# Side-chain changes in a minibinder against a phage amidase

Target, an amidase from Caudoviricetes (possibly a single domain of the enzyme): MSFVNLKWKKRDATDYIYIVKRDLKGVDIETLRNKCIRKGGLDTGYHYVIRANGDVEPDRPDYAYAGWCFAHEERSVSVLIDTAGTGKVTMASKKALKKILSKYPKAEVKEVEMSEEEEI

Starting minibinder, 68 residues: EKIILKISFYIYFKKYGRKMKMEVILFKKNGKYFIIVEYDGLYVFLESKSLKEVIKKYFEFLKFILKN

Here is the predicted structure of the unmutated complex.
């Protein structure tokens, strides 16, 4: 689908950083995005996806509203961390997350538990 | 500019238990018809000299959203 003129809504502020931890089971970001599109979204809904090796895969532009799954979308950054089946956040992922958090030192960090039905 | 329609509603994706808000403004300005859609953190701007054509573009967007 191609549309002539699209603009992401710019956040009012960055007061919160929402963190979701999931085993992504090896799916790439394109597959993850397509699952979200099937559910009525336009992307993953996350600004950043952090892989277990510490790689950061941006999706929604940093300045944009957070995705459909989070409260305060107009003042939040959303981050998805791939636990890759370990149930833990790797040291590499923690280092990558710390860099993102440093951009918004006054923001309150919120960890969100999502049901399987609310998952992207 | 002259606002013709301003509506806000929810689209339900029952299979996934998901509810998405859509806001739509239809207006006329400088002899053209415009539809601005606000959905999932995005503004979508549609325009045409023809009212029928801009509405058609809106339904194409809606069909894309609902095709899943």
């Amino acid at each position: 689908m191609s549309f002539v003129n699209l603009k992401w809504k710019k956040r009012d502020a960055t007061d919160y950083i929402y963190i979701v931890k999931r085993d992504l089971k090896g799916v790439d970001i394109e597959t993850l995005r397509n699952k979200c599109i099937r559910k009525g979204g336009l992307d993953t809904g996350y600004h950043y996806v952090i892989r277990a090796n510490g790689d950061v895969e941006p999706d929604r532009p940093d300045y944009a509203y957070a995705g459909w799954c989070f409260a305060h979308e107009e003042r939040s950054v959303s981050v998805l961390i791939d636990t890759a089946g370990t149930g833990k956040v790797t040291m590499a992922s923690k280092k990558a997350l710390k860099k993102i958090l440093s951009k918004y030192p006054k923001a309150e960090v919120k960890e969100v538990e999502m049901s399987e039905e609310e998952e992207i | 500019e002259k606002i013709i329609l301003k509506i806000s509603f929810y689209i339900y994706f029952k299979k996934y238990g998901r509810k998405m808000k859509m806001e739509v403004i239809l207006f006329k300005k400088n002899g053209k018809y415009f539809i601005i859609v606000e959905y999932d953190g995005l503004y979508v701007f549609l325009e045409s000299k023809s009212l029928k054509e801009v509405i058609k573009k809106y339904f194409e967007f809606l069909k894309f959203i609902l095709k899943n």

The site centred on a target strand running from Asn5 to Trp8. In the starting complex, the binder's fourth strand paired with it, and backbone hydrogen bonds joined binder Phe45, Tyr43 and the preceding Gly41 to target Asn5, Lys7 and Lys9, respectively. Nearby lay a target helix bearing Ile37, Arg38 and Lys39, and loops carrying Gly40, Leu42, Arg60 and Trp68. Binder Tyr39 and Asp40 hydrogen-bonded to the backbone of target Gly40 and Leu42, and Asp40 formed a salt bridge with target Arg60. The binder's helix reached the target's N-terminus.

All structures and binding effects described here were computed, and none was measured. Each mutant was built from the best design so far, called the reference, and compared with it.

## N68Q

Binder Asn68, the last residue, lay against target Ile37 and Arg38 and hydrogen-bonded to the backbone of Ile37. The N68Q mutant was predicted to bind on a par with the reference and was not kept. The longer glutamine touched both residues but lost the hydrogen bond, which therefore seemed to be worth little.

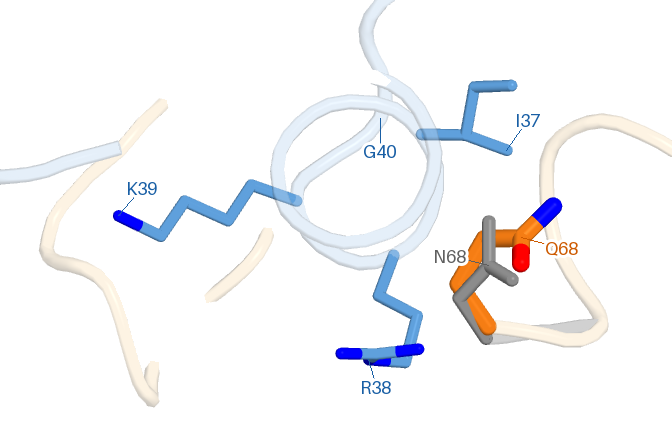
N68Q near target Ile37, Arg38 and Lys39, with the old side chain in gray, the new one in orange and target residues in blue. Each close-up shows one of several predicted models, with close polar atoms joined by dashes; some don't hold up in repeat predictions, and the text doesn't count them.

## R18V + E60N

Arg18, on the binder's second strand, contacted target Lys39 and Trp68 and hydrogen-bonded to the Lys39 backbone, while Glu60, in its helix, grazed target Met1. With both changes, the computed affinity fell, and the reference stood. Val18 retained only Trp68, and Asn60 rested against Met1. The loss of arginine's reach and hydrogen bond was a plausible cause, though the pair could not be separated.

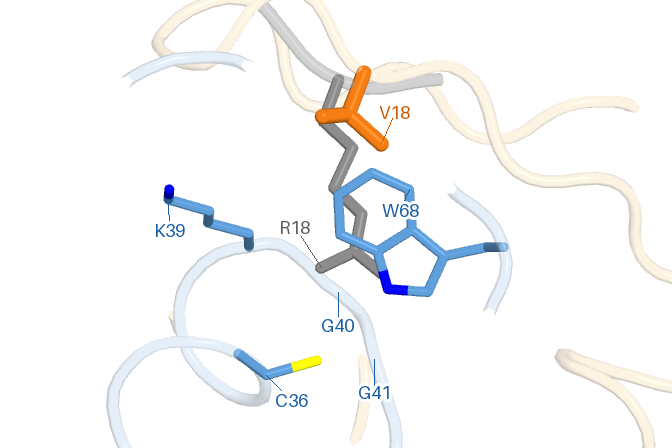
R18V with target Lys39, Gly40 and Trp68.

## F64A

Phe64, in the binder's helix, leaned on target Met1. Introduced into the reference, F64A produced no net change in predicted binding and was set aside. Alanine made no lasting contact with the target. Chain ends are often mobile, so covering this methionine may have offered little.

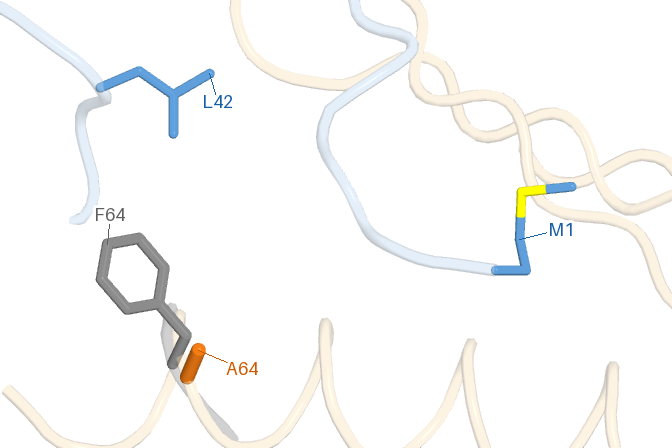
F64A with target Met1 and Leu42.

## R18E

This change, made alone, reversed the charge of binder Arg18, the neighbour of target Lys39 and Trp68. It yielded a binder expected to grip less firmly, and was rejected. The complex could not be modelled with confidence, so its contacts were unknown. Glutamate, like valine, is shorter than arginine and cannot donate a side-chain hydrogen bond to a backbone carbonyl, which may explain both results.

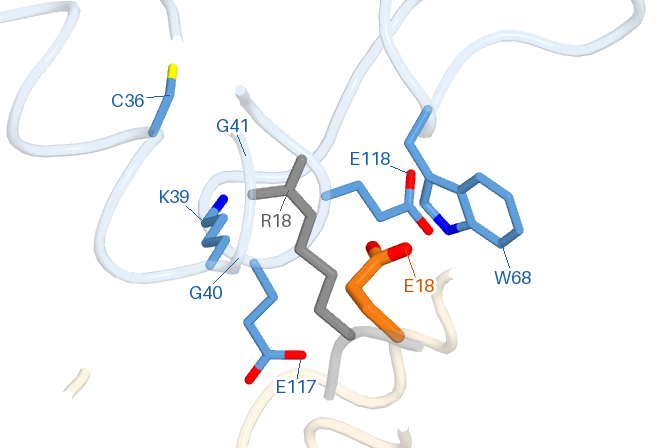
R18E with target Lys39, Trp68, Glu117 and Glu118.

## Y43W

Binder Tyr43 paired with the backbone of target Lys7 and laid its ring along Lys9. With Y43W, the binder was expected to bind just as tightly, leaving the reference in place. Tryptophan preserved the pairing and touched both lysines. Either ring could apparently cover a lysine's aliphatic stem well enough.

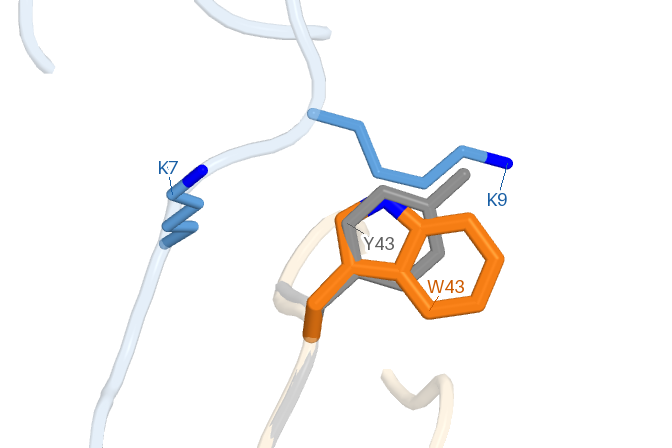
Y43W with target Lys7 and Lys9.

## F61Y

Phe61, in the binder's helix, contacted target Phe3. In the model, F61Y appeared to impair binding, and it was discarded. No reliable arrangement of the two proteins emerged. Tyrosine adds only a hydroxyl, which may have lacked room or a polar partner in these nonpolar surroundings.

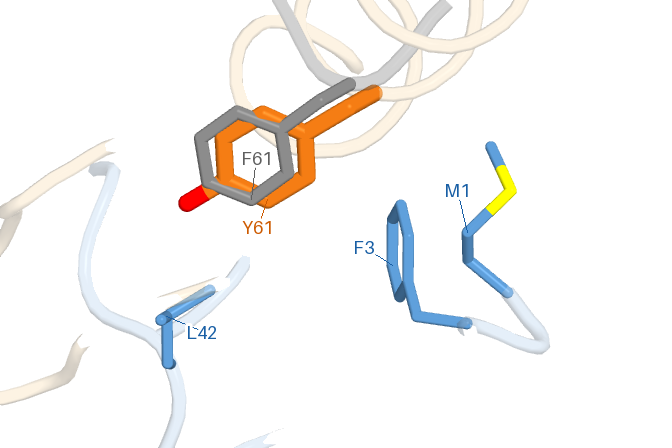
F61Y with target Met1, Phe3 and Leu42.

## E38D + E60L

Glu38, on the binder's third strand, formed a salt bridge with target Lys9, and binder Glu60 only brushed Met1. The double mutant was predicted to bind more strongly and became the reference. Asp38 kept the salt bridge, Leu60 had no persistent target contact, and binder Phe45 lost touch with target Lys7.

The contacts did not explain the gain. A shorter acid might form its salt bridge with less loss of flexibility, or leucine might stabilize the helix, but neither change was tested alone.

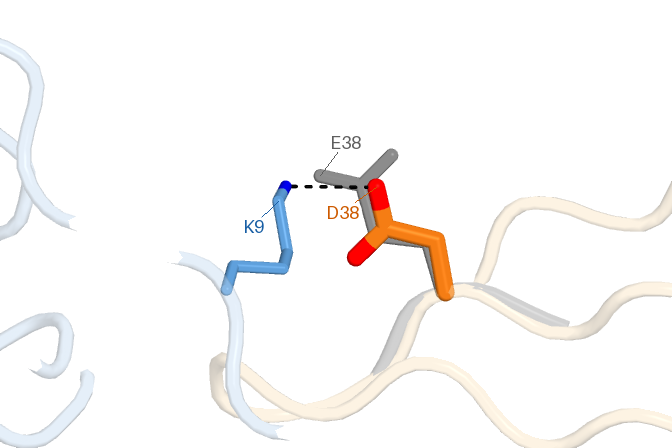
E38D with target Lys9.

## M20V + G41I

Binder Met20 lay against target Trp68, and Gly41, in the turn before the fourth strand, made a backbone hydrogen bond with target Lys9. When the binder carried both changes, its predicted affinity fell steeply, and neither was retained. The model could not place this mutant confidently. Glycine permits turn conformations that β-branched isoleucine resists, and valine has less reach than methionine, so either change could have contributed.

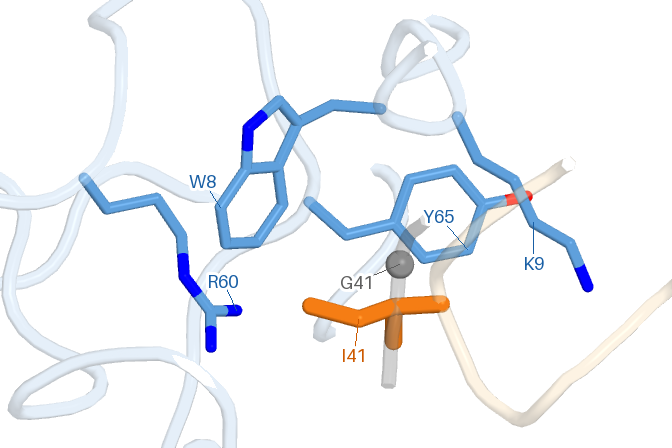
G41I with target Trp8, Lys9, Arg60 and Tyr65.

## L42A

Binder Leu42, at the start of the fourth strand, pressed against target Leu6, Lys7, Trp8 and the target's own Leu42. Introduced into the reference, L42A produced a large gain in predicted binding, and this mutant became the new reference.

Ala42 touched only Leu6 and Trp8, but contacts appeared elsewhere. Binder Val44 met target Val4, which binder Leu46 left; binder Phe61 reached target Leu42; and binder Phe64 reached target Ile37. Leucine had probably been too bulky, and a methyl group let the surrounding surfaces settle together. A residue with many contacts can still be an obstacle.

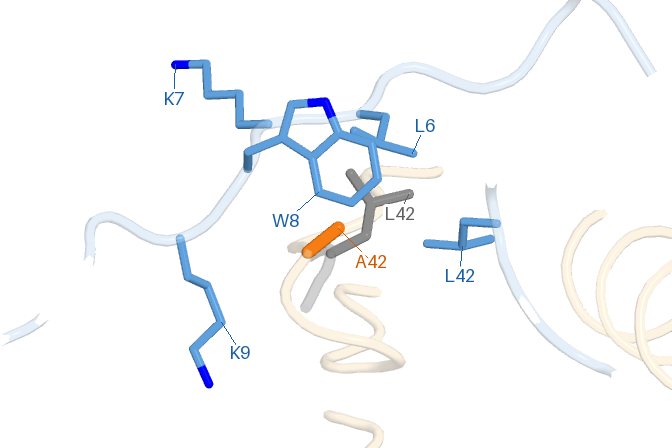
L42A with target Leu6, Lys7, Trp8 and Leu42.

## L60E + N68Q

In the new reference, binder Leu60 skimmed target Met1 and Phe3, while Asn68 touched target Arg38 and hydrogen-bonded to its backbone. L60E + N68Q yielded a binder modelled to hold just as firmly, and was not adopted. Glu60 made no stable contact, and Gln68 only grazed Arg38. Binder Phe61 and Phe64 picked up target Phe3 as Val44 lost Val4. That glutamate could return at no evident cost hinted that Asp38 lay behind the earlier paired gain, without proving it.

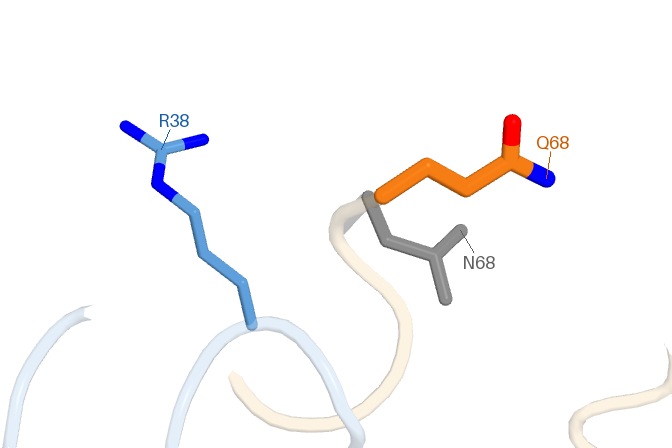
N68Q with target Arg38.

## G41H

Binder Gly41, which met target Lys9 through its backbone, was now changed alone. With G41H, the binder was expected to bind less tightly, so glycine stayed. Histidine kept the hydrogen bond and reached target Tyr65 and Glu73. However, binder Arg18 and Met20 came away from target Trp68, and Asp38 no longer lay against Lys9. Accommodating a side chain in this turn seemed to cost more than its new contacts returned.

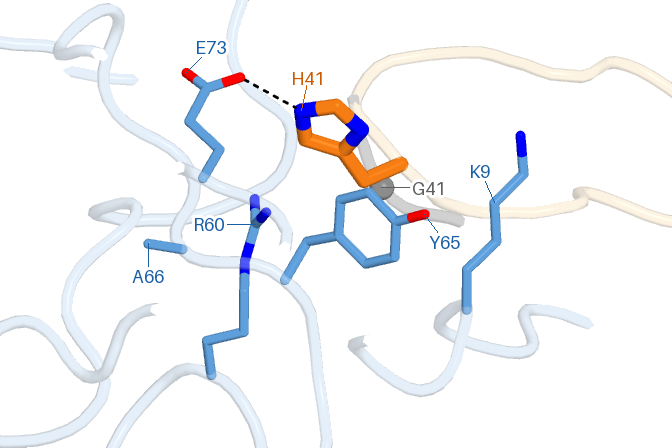
G41H with target Lys9, Arg60, Tyr65 and Glu73.

## Y16L

Tyr16, in a binder loop, rested on target Lys39. The modelled effect of Y16L was to weaken binding, and the change was dropped. Leucine contacted target Trp68 instead, and binder Asn68 lost its hydrogen bond to target Arg38. A flat aromatic ring probably suited the lysine better than a branched aliphatic group did.

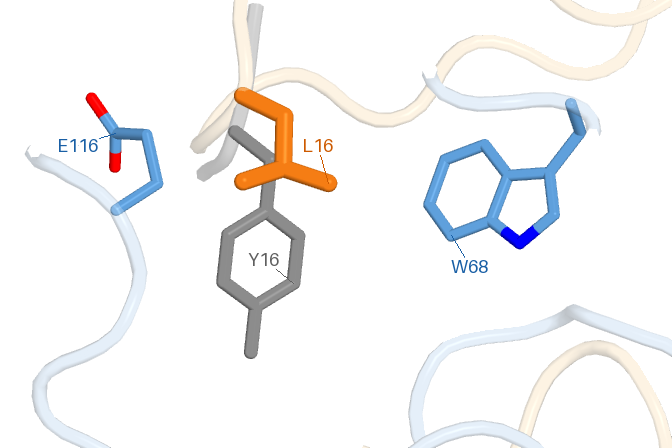
Y16L with target Trp68 and Glu116, the old binder laid onto the new pose.

## F13Q + F64Y

Phe13, on the binder's first strand, covered target Lys39 and Gly40, and binder Phe64 touched target Met1 and Ile37. This mutant was predicted to bind more weakly and was passed over. The binder shifted, leaving Gln13 in only glancing contact with target Lys39 to Gly41 and Tyr64 against Phe3 and Ile37. Binder Arg18 gained a hydrogen bond to the Trp68 backbone. Since position 64 had tolerated alanine, the lost ring at 13 was the likelier cause, although the added hydroxyl could not be cleared.

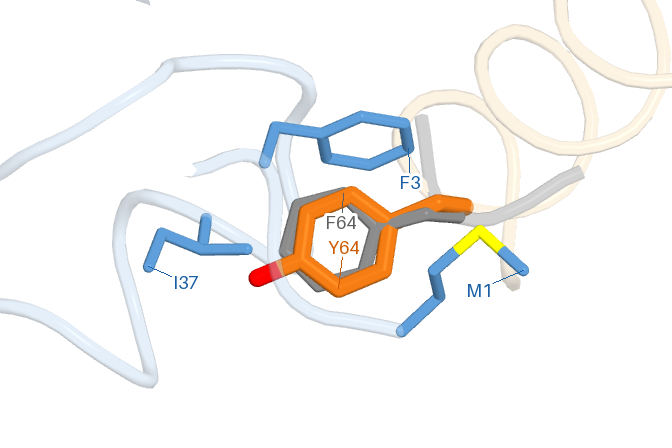
F64Y with target Met1, Phe3 and Ile37.

## A42L + F61M

Binder Ala42 sat against target Leu6 and Trp8, and Phe61 against target Leu42. With this pair, the computed affinity dropped sharply, and the reference was unchanged. The restored leucine resumed its former contacts, Met61 had no dependable partner, and binder Phe64 lost target Ile37. This largely undid the rearrangement seen with L42A, consistent with renewed crowding, though losing the ring at 61 may have added to the cost.

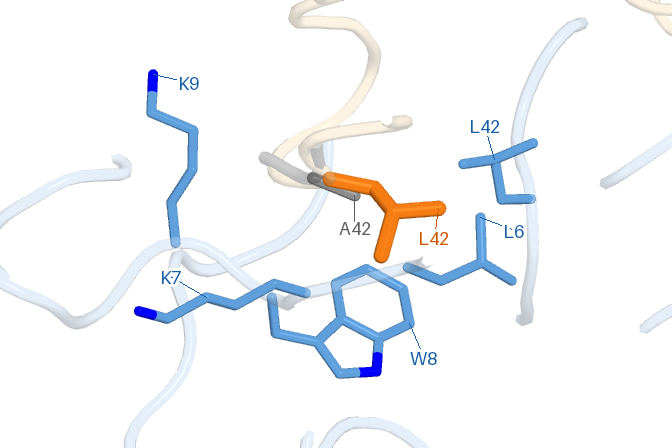
A42L with target Leu6, Lys7, Trp8 and Leu42.

## E53K

Glu53, in the binder's helix, made no regular contact with the target. E53K produced no net change in predicted binding and was not carried forward. Lysine also stayed clear of the target, which probably explained why the charge mattered so little. Binder Phe61 and Phe64 met target Phe3 and Val44 left Val4, a shuffle also seen with L60E + N68Q.

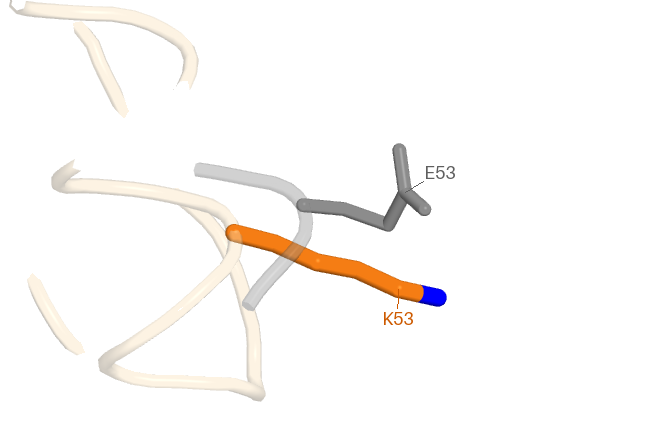
E53K, with no target residue close enough to be drawn.

## F45Y + N68R

Binder Phe45 paired with the backbone of target Asn5 and lay against Asn5 and Lys7, while Asn68 hydrogen-bonded to target Arg38. The pair yielded a binder expected to grip as firmly as the reference, which was retained. Tyr45 reproduced the phenylalanine's contacts, whereas Arg68 made none that lasted. The binder's terminal hydrogen bond again looked dispensable.

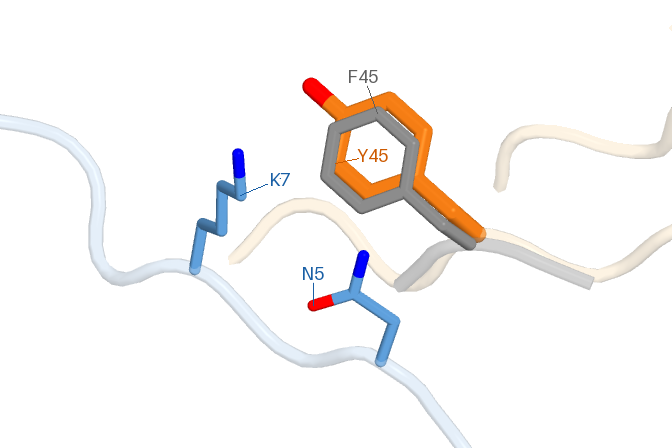
F45Y with target Asn5 and Lys7.

## G41V + L46F

Binder Gly41 was hydrogen-bonded to target Lys9, and Leu46, on the fourth strand, had no consistent target contact. With G41V + L46F, the binder was expected to bind far less tightly, and both changes were rejected. Val41 kept the hydrogen bond and met target Trp8 and Tyr65, while Phe46 brushed Val4. The binder moved, pulling Phe13 and Tyr16 off target Lys39 and Arg18 off Trp68. As with histidine, a side chain at 41 may have levered neighbouring contacts apart, though Phe46 could have shared the blame.

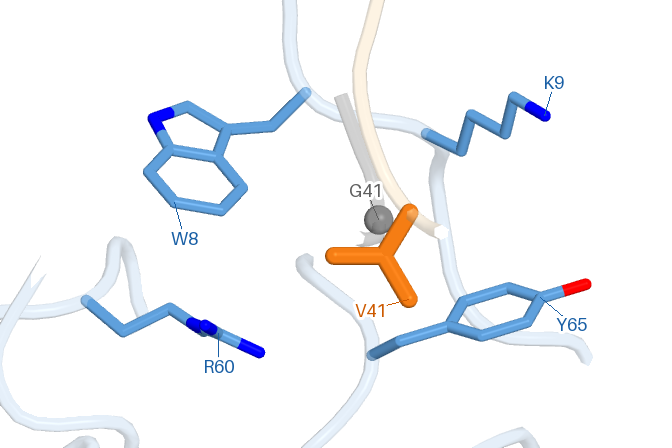
G41V with target Trp8, Lys9, Arg60 and Tyr65.

## F45I

This change removed the ring of binder Phe45, beside target Asn5 and Lys7. In the model, F45I left binding essentially unaffected, and it was not kept. Isoleucine maintained the backbone pairing and touched both residues. Since tyrosine had also served, the position seemed to depend on its backbone more than on a particular side chain.

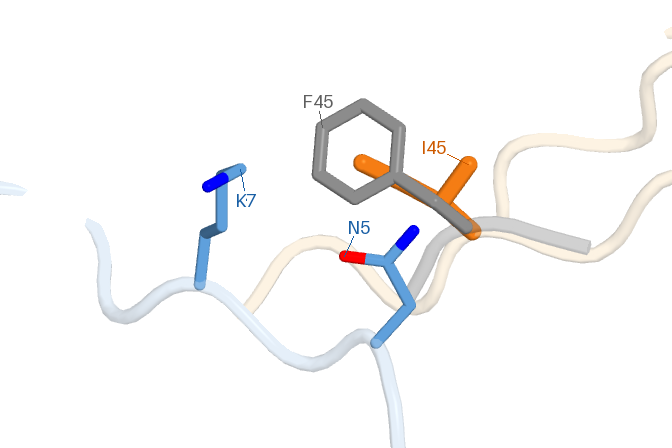
F45I with target Asn5 and Lys7.

## The final design and what the target favors

The best design carried E38D + L42A + E60L. It was predicted to bind far better than the starting binder, and its interface was modelled with confidence.

Final minibinder: EKIILKISFYIYFKKYGRKMKMEVILFKKNGKYFIIVDYDGAYVFLESKSLKEVIKKYFLFLKFILKN

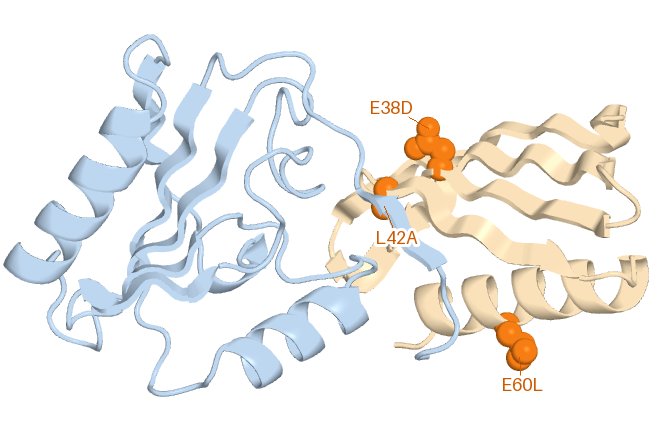
The whole final complex, with the target in pale blue, the binder in pale orange and the side chains that differ from the start as orange spheres.

The predictions favored a binder strand paired closely with target Asn5 to Lys9. This called for glycine at binder position 41 and a small residue, alanine, at 42, facing target Leu6 and Trp8. Position 43 accepted either large aromatic residue tried, and 45 accepted aromatic or aliphatic ones. An acid at 38, aspartate in the best design, paired with target Lys9. Binder Tyr39 and Asp40 supplied hydrogen bonds and a salt bridge to the target's loops, but were never varied.

Around this core, the predictions favored aromatic rings at binder positions 16 and, less certainly, 13, over target Lys39 and Gly40. They also favored arginine at 18, which in the final model lay against target Trp68 and hydrogen-bonded to the Glu118 backbone, and phenylalanine at 61, against target Leu42. Binder Met20 also touched Trp68 but was never tested alone. Positions 53, 60, 64 and 68 appeared tolerant. The features to avoid were a side chain at 41, bulk at 42, a short or acidic residue at 18, leucine at 16 and a hydroxyl on the ring at 61.